Student: What is the target, and where does the binder sit?

Tutor: It is RsmD, a bacterial methyltransferase that modifies a guanine in 16S rRNA. The site spans a helix with charged and nonpolar side chains, a proline-rich loop and an adjoining strand. All structures and outcomes here are computed, so experiments might disagree.

Student: The target sequence is MRVIAGSARGRKLKAPKGRLTRPTPGRVREALFSMILPEIKGARVLDLFAGTGALGIEALSRGAASATFVEKDRRVSVVLRQNLAAVGADATVVALEAGRAIDRLTAAGERFDIAFLDPPYASGLLEASLHRLAVRGIVRTLMVCEHSTRQPPPVAPVGWVCARTRAYGDVTLSLFRKGGAA

The starting minibinder is MVRVHVSRPDGVTVFTFFDDKGYLLVIFIYEGRIYAAFRPAGVSATRSKPAREVTEEEAREMVRAAYRLSR

Computed backbone of the complex, before any changes:
């Protein structure tokens, strides 16, 4: 897959071997970043289930101020770091499970504007992480969930609303924003 | 028919009650507190109420209601 736009446009991103990872199609990534374009420049981004880093790297390429990548799998983390090096990104990688990463980032005083959540399907991790981020209060404006179209969109956590849900074939994006600001 | 999926990632317990048309109820237990949201079948995500903190008794009633509505 390739970076779609911005300073790293056209740079190729490596994927780990095996069938346990599924890349987000380029069409879906383009649609996502079109929907959130006004919010990317200057944003602090959390890529909570980073994989190859495609979402966080695209955000950096389009002018995000920083990105933190969470990826617990050692083999996937190696590929992620290679991709970050290939695009010249100075980014933080946290090699922990999502919940532990959220707690560590909270304890460190880290704050984010946008979080991307693309966990393994049918794991409960999407809902658990979404609600943990809301309770910890470390994401300010937007949480983006990627999930199977066969899975219903997650319920909104306390203080948030589901602002949009859109299916793109087998993949659905569900966007959550602070409910009190509506 | 309601199915239940249970997972316990990183100190959170998640119960998802769902049928073939999507889930009806999600319950999160985190740091001894219970949060629940109910989405009846046919209600879009953008029109669903967010999760709220509930008591154990409220959570049990919501579970019973989910099974009734699934019929």

What do the binder replacements Y23L and A51Y do?

Tutor: Together they are predicted to be very harmful. Binder Tyr23 originally rests on target Pro152, while Ala51 touches Pro157 and forms a backbone hydrogen bond with Ala156. The mutant has no reliable pose, so neither replacement can be singled out.

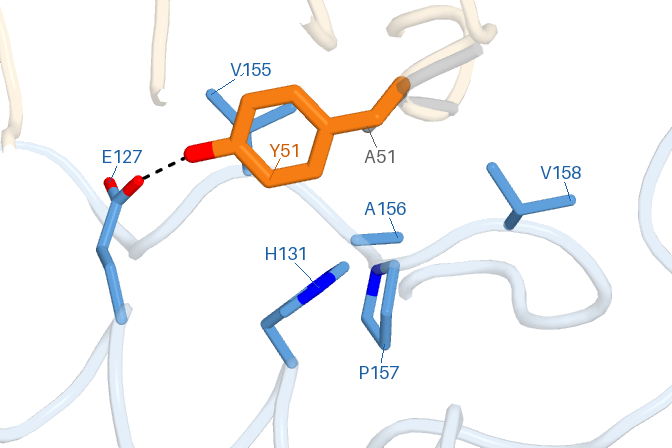
A51Y near target Val155, Ala156 and Pro157, with the old side chain gray, the new one orange and target residues blue. In every panel, a dashed line is a polar contact in that particular model; the text goes by what most predictions agree on, which may be fewer bonds.

Student: What about V14A with R39H?

Tutor: This pair is expected to reduce affinity greatly. In the baseline, still the starting design, Val14 meets target Ala128 and Arg39 hydrogen-bonds to the backbone of target Pro153 and Pro154. Shorter side chains might miss those partners, but the mutant's placement is too uncertain to tell.

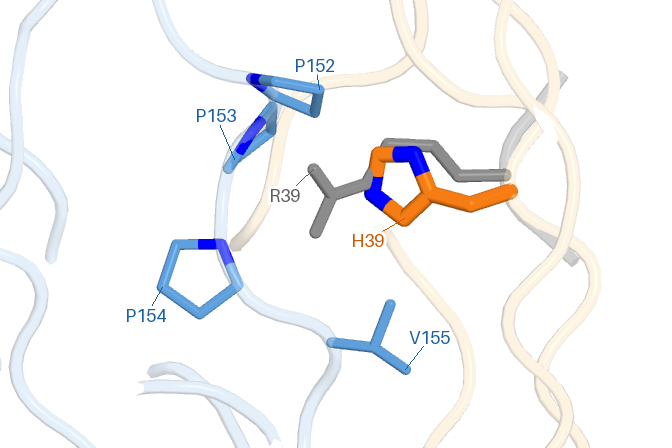
R39H beside target Pro152 through Val155.

Student: And T16R?

Tutor: It is computed to be favorable and becomes the baseline. Thr16, on the binder's second strand, has no stable contact. The longer, positive arginine forms a salt bridge with Glu127 on the target helix, a plausible source of the gain.

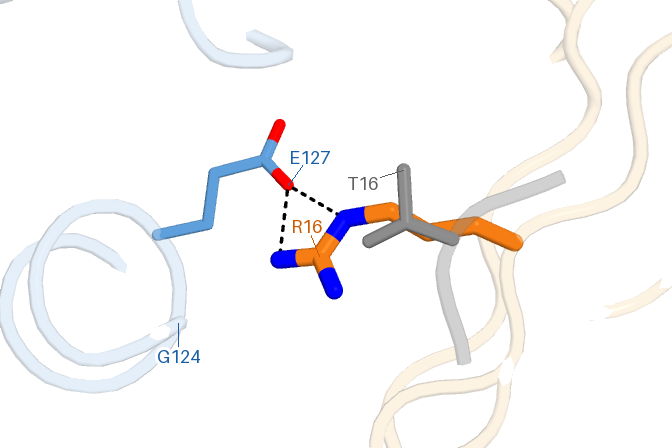
T16R near target Gly124 and Glu127.

Student: How do G11D and A51F fare?

Tutor: They are predicted to be strongly harmful. Binder Gly11 only grazes target Arg132, and Ala51 lies against the proline-rich loop. No dependable pose emerges, though an aromatic ring may be too bulky at 51.

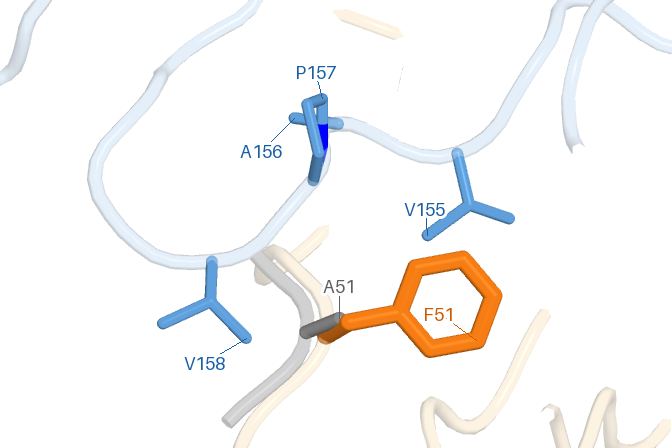
A51F beside target Val155 through Val158.

Student: What happens with Y30P and A45P?

Tutor: These loop replacements are expected to enhance affinity greatly, and both stay. Pro30 keeps contact with target Arg132 but gives up the tyrosine's hydrogen bonds to Asp103, Arg132 and Arg136, and its contact with Val135. Pro45 adds target Thr165 to the alanine's partners, Pro153 and Cys162.

The binder's third strand also changes its contacts: Tyr23 and Leu25 engage target Glu127, while Val26 and Phe28 disengage. The prolines may stiffen the loops into a better fit, but their contributions cannot be separated.

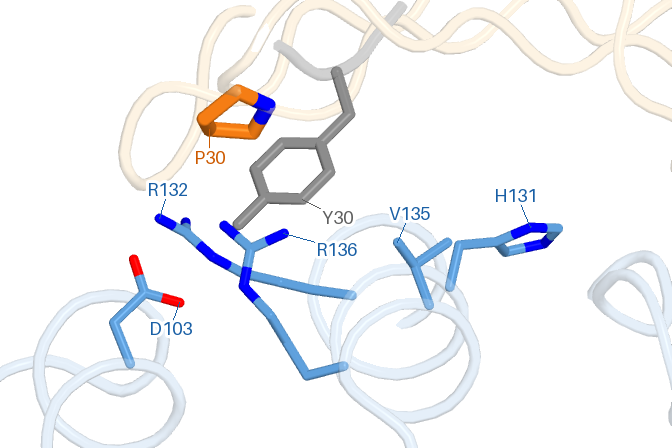
Y30P near target Asp103, Arg132, Val135 and Arg136.

Student: What about D10A with R16Q?

Tutor: The combination is computed to be highly unfavorable. Ala10 keeps a backbone hydrogen bond to target Arg132 but loses the aspartate's packing and hydrogen bond with Gly99. Removing the negative charge near target Glu97 apparently does not compensate. Arg16 only brushes target Glu127 in this baseline, as does Gln16.

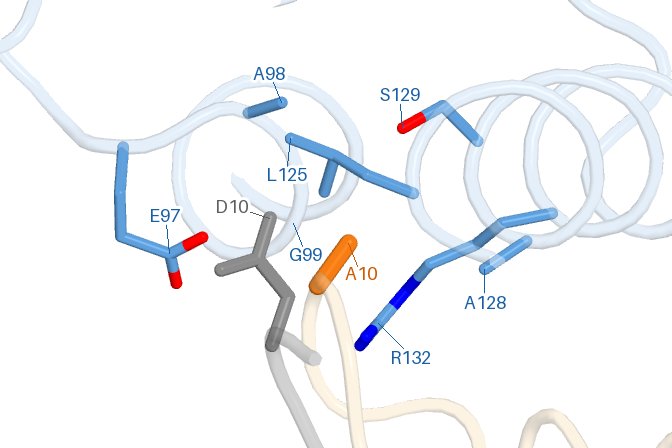
D10A near target Glu97, Gly99 and Arg132.

Student: And Y23M with L25N?

Tutor: They are predicted to be very harmful. Met23 touches target Pro152, losing the tyrosine's hydrogen bond to Glu127 and contact with Val155. Leu25 spans target Glu127, His131 and Val155, whereas Asn25 reaches only Val155. A small polar side chain probably covers this patch poorly.

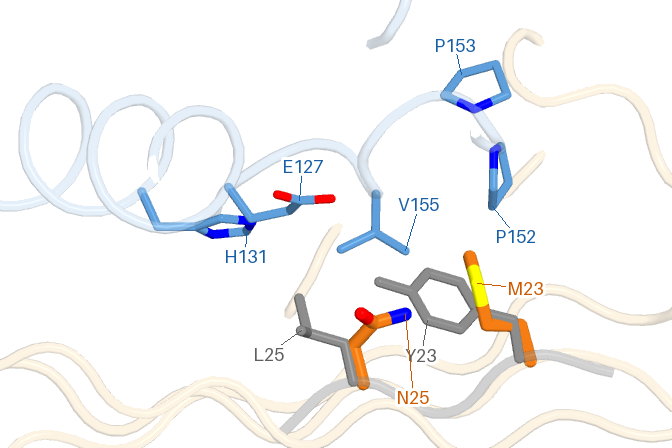
Y23M and L25N near target Glu127, His131, Pro152 and Val155.

Student: How about L25F and I29L?

Tutor: This mutant is predicted to be helpful and takes over as baseline. Phe25 has the leucine's partners, perhaps covering them more fully. Leu29 keeps target Val135 but loses His131, and binder Tyr23 loses its hydrogen bond to Glu127. The contacts alone do not explain the gain.

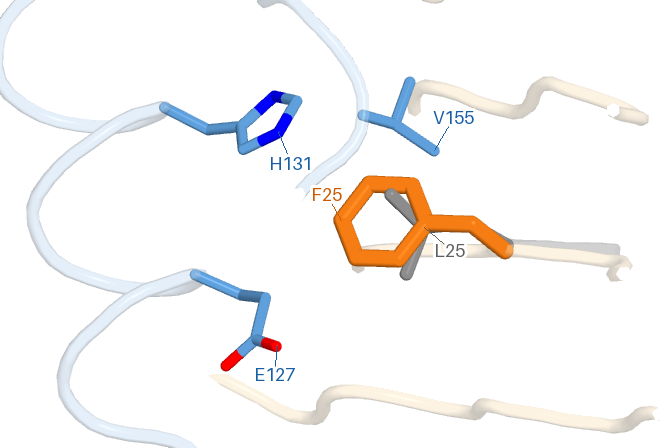
L25F against target Glu127, His131 and Val155.

Student: What do R16Y and P50I do?

Tutor: A large reduction in affinity is expected. In the baseline, Arg16 pairs with target Glu127 and Pro50 rests on target Ala156. The replacements remove a charge and a backbone constraint, but without a trustworthy pose the cause stays open.

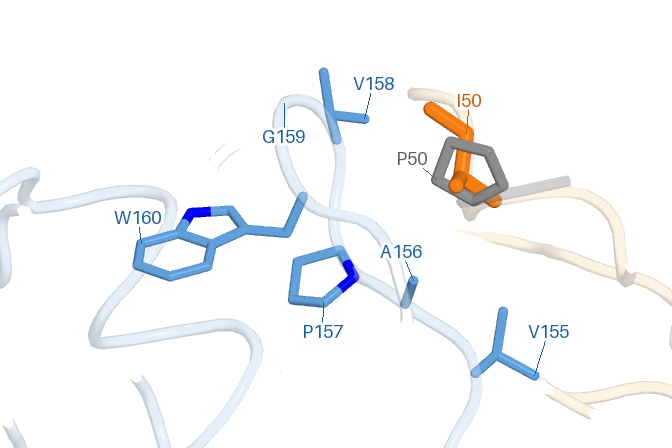
P50I near target Val155 through Trp160.

Student: And D10Q with L29V?

Tutor: That is computed to be strongly unfavorable. Gln10 preserves the hydrogen bonds to target Gly99 and Arg132, and lies against Glu97 and Leu125. The shorter Val29 no longer reaches target Val135, and neighboring Pro30 leaves target Arg132. Those losses may matter more.

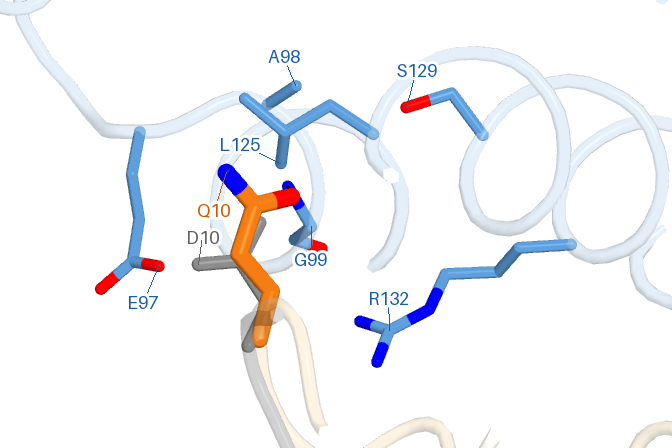
D10Q near target Glu97, Gly99, Leu125 and Arg132.

Student: What if R16Y comes with P30F?

Tutor: The pair is predicted to be very harmful. Tyr16 trades the salt bridge with target Glu127 for a hydrogen bond and packing. Phe30 spreads over target His131, Arg132, Val135 and Arg136, but binder Phe25 loses Glu127 and His131, while Val26 and Phe28 regain contact. This resembles the arrangement with Tyr30, suggesting that a ring here shifts the strand.

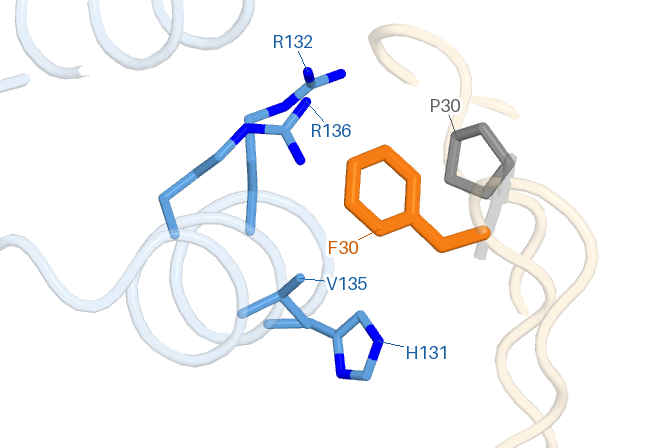
P30F near target His131, Arg132, Val135 and Arg136, with the old binder laid onto the new pose.

Student: What does A51M do alone?

Tutor: It is expected to reduce affinity sharply. Met51 retains the backbone bond to target Ala156 and reaches His131 and Val155. However, binder Phe25 loses Glu127 and His131, and Tyr23 loses Val155. Methionine seems to compete for their space, and crowding would also fit the tyrosine and phenylalanine results at 51.

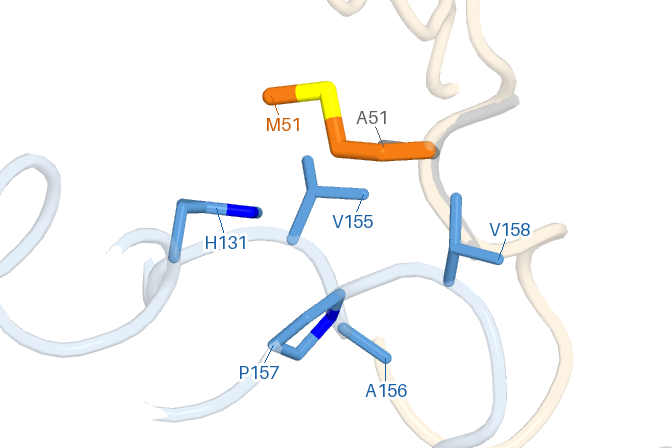
A51M near target His131, Val155 and Ala156.

Student: And R16N?

Tutor: It is predicted to be harmless, with no clear gain, so Arg16 stays. Asn16 scarcely reaches target Glu127 and the salt bridge disappears. That bridge therefore looks dispensable in this baseline, and its loss alone is unlikely to explain the Tyr16 mutants.

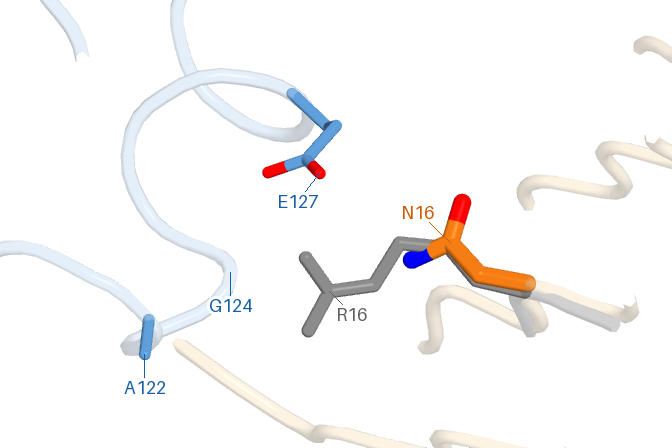
R16N near target Ala122, Gly124 and Glu127.

Student: How does K49G fare?

Tutor: It is computed to be neutral, and the baseline is unchanged. Lys49, in a binder loop, just skims target Val155, and glycine makes no lasting contact, so there is probably little to lose.

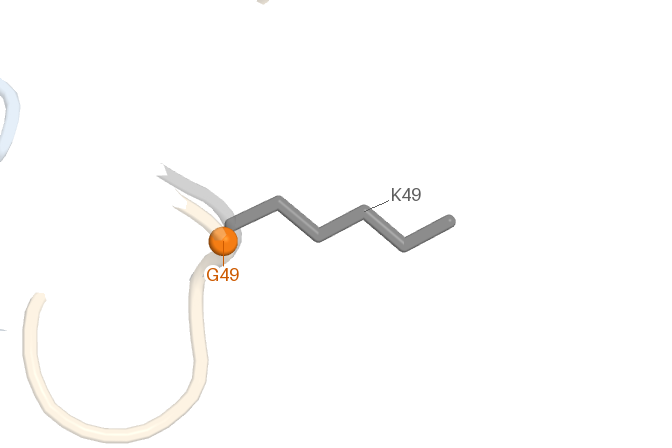
K49G, with no target residue close enough to be drawn.

Student: What about H5D and F28Q?

Tutor: They are expected to enhance affinity, and both enter the baseline. On the binder's first strand, Asp5 hydrogen-bonds to target Ser123, where histidine has no steady contact. Binder Ser7 also engages Ser123, and Val14 gains target Gly124. Neither Phe28 nor Gln28 holds the target, so the Ser123 contacts are the likelier explanation, though Gln28 could act indirectly.

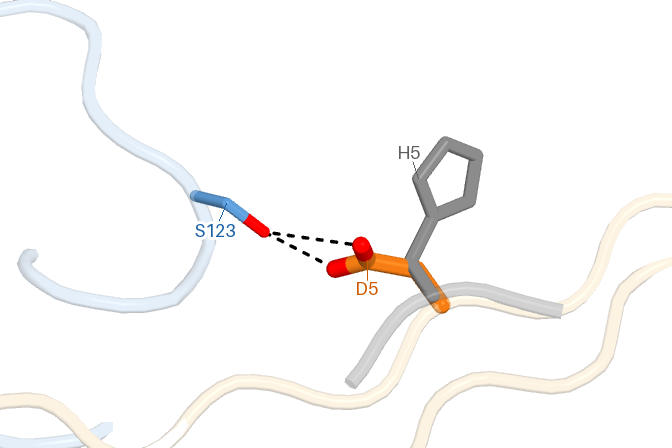
H5D beside target Ser123.

Student: And D10Q paired with F25L?

Tutor: Together they are predicted to be harmless, without displacing the baseline. Gln10 again keeps its hydrogen bonds, and Leu25 meets the same target residues as phenylalanine. Binder Arg16 loses Ser123 and Glu127, while Tyr23 regains its bond to Glu127. Glutamine seems tolerable at 10, which casts suspicion on L29V in the earlier pairing, although the baselines differ.

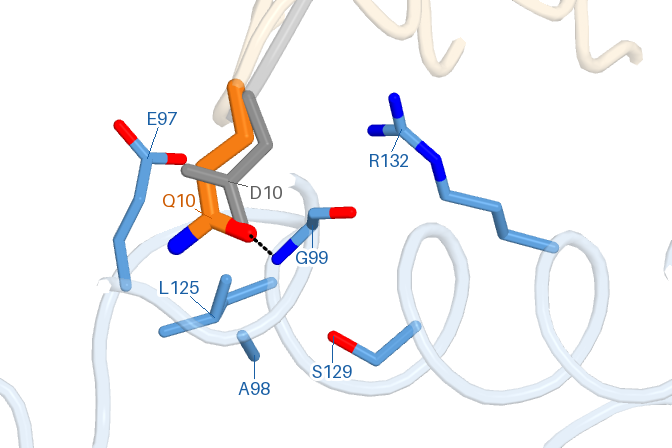
D10Q beside target Glu97, Gly99, Leu125 and Arg132.

Student: What do D5L and V14A do?

Tutor: They are computed to be unfavorable. Leu5 cannot hydrogen-bond to target Ser123 through its side chain, and Ala14 falls short of target Gly124 and Ala128. Binder Ser7 and Arg16 also let go of Ser123. This edge of the interface appears to loosen, through either replacement or both.

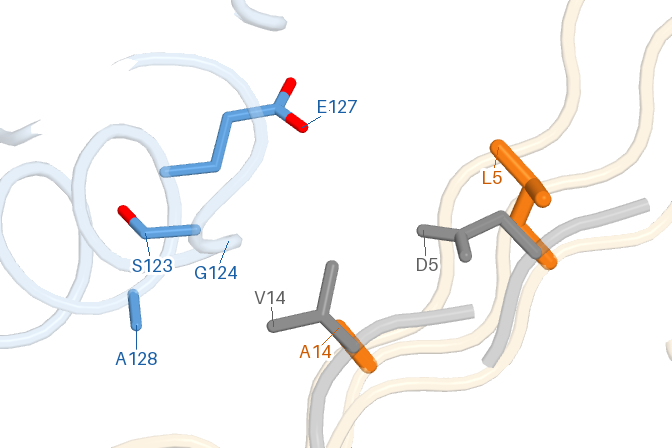
D5L and V14A near target Ser123, Gly124, Glu127 and Ala128.

Student: How about L29Y with E31N?

Tutor: Affinity is expected to be greatly reduced. Tyr29 keeps target Val135 and adds a hydrogen bond to the His131 backbone, but neutral Asn31 loses the glutamate's salt bridge with target Arg136. Binder Asp5 and Arg16 also lose Ser123. The missing charge or the added bulk could be responsible.

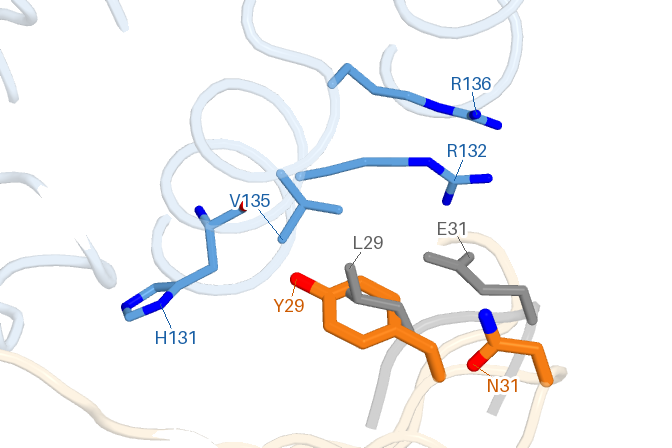
L29Y and E31N near target His131, Val135 and Arg136.

Student: Which design is best overall?

Tutor: The one carrying H5D, T16R, L25F, F28Q, I29L, Y30P and A45P. It is computed to be far more favorable than the start, with a confidently modelled interface.

Its sequence is MVRVDVSRPDGVTVFRFFDDKGYLFVIQLPEGRIYAAFRPAGVSPTRSKPAREVTEEEAREMVRAAYRLSR

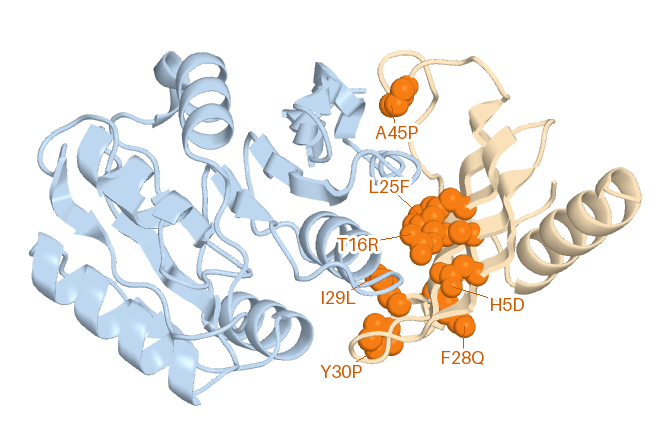
The final complex, with the target pale blue, the binder pale orange and side chains that differ from the start as orange spheres.

Student: What does this target want from a binder?

Tutor: The predictions favor a nonpolar center: binder Val14 on target Gly124 and Ala128, Tyr23 on Pro152 and Val155, phenylalanine or leucine at 25 across Glu127, His131 and Val155, and Leu29 on Val135.

Around it, they favor polar partners: binder Asp5 and Ser7 for target Ser123, aspartate or glutamine at 10 for the Gly99 backbone, Glu31 for Arg136, and Arg39 for the Pro153 backbone. Arg16 suits target Glu127, though asparagine is tolerated. The binder's loops do best with prolines at 30 and 45 and a small Ala51 bonded to the Ala156 backbone.

The clearest thing to avoid is bulk at 51. The predictions also discourage an aromatic ring at 16 or 30, a small polar residue at 25, and shorter side chains at 14 or 29, although that evidence comes from paired replacements.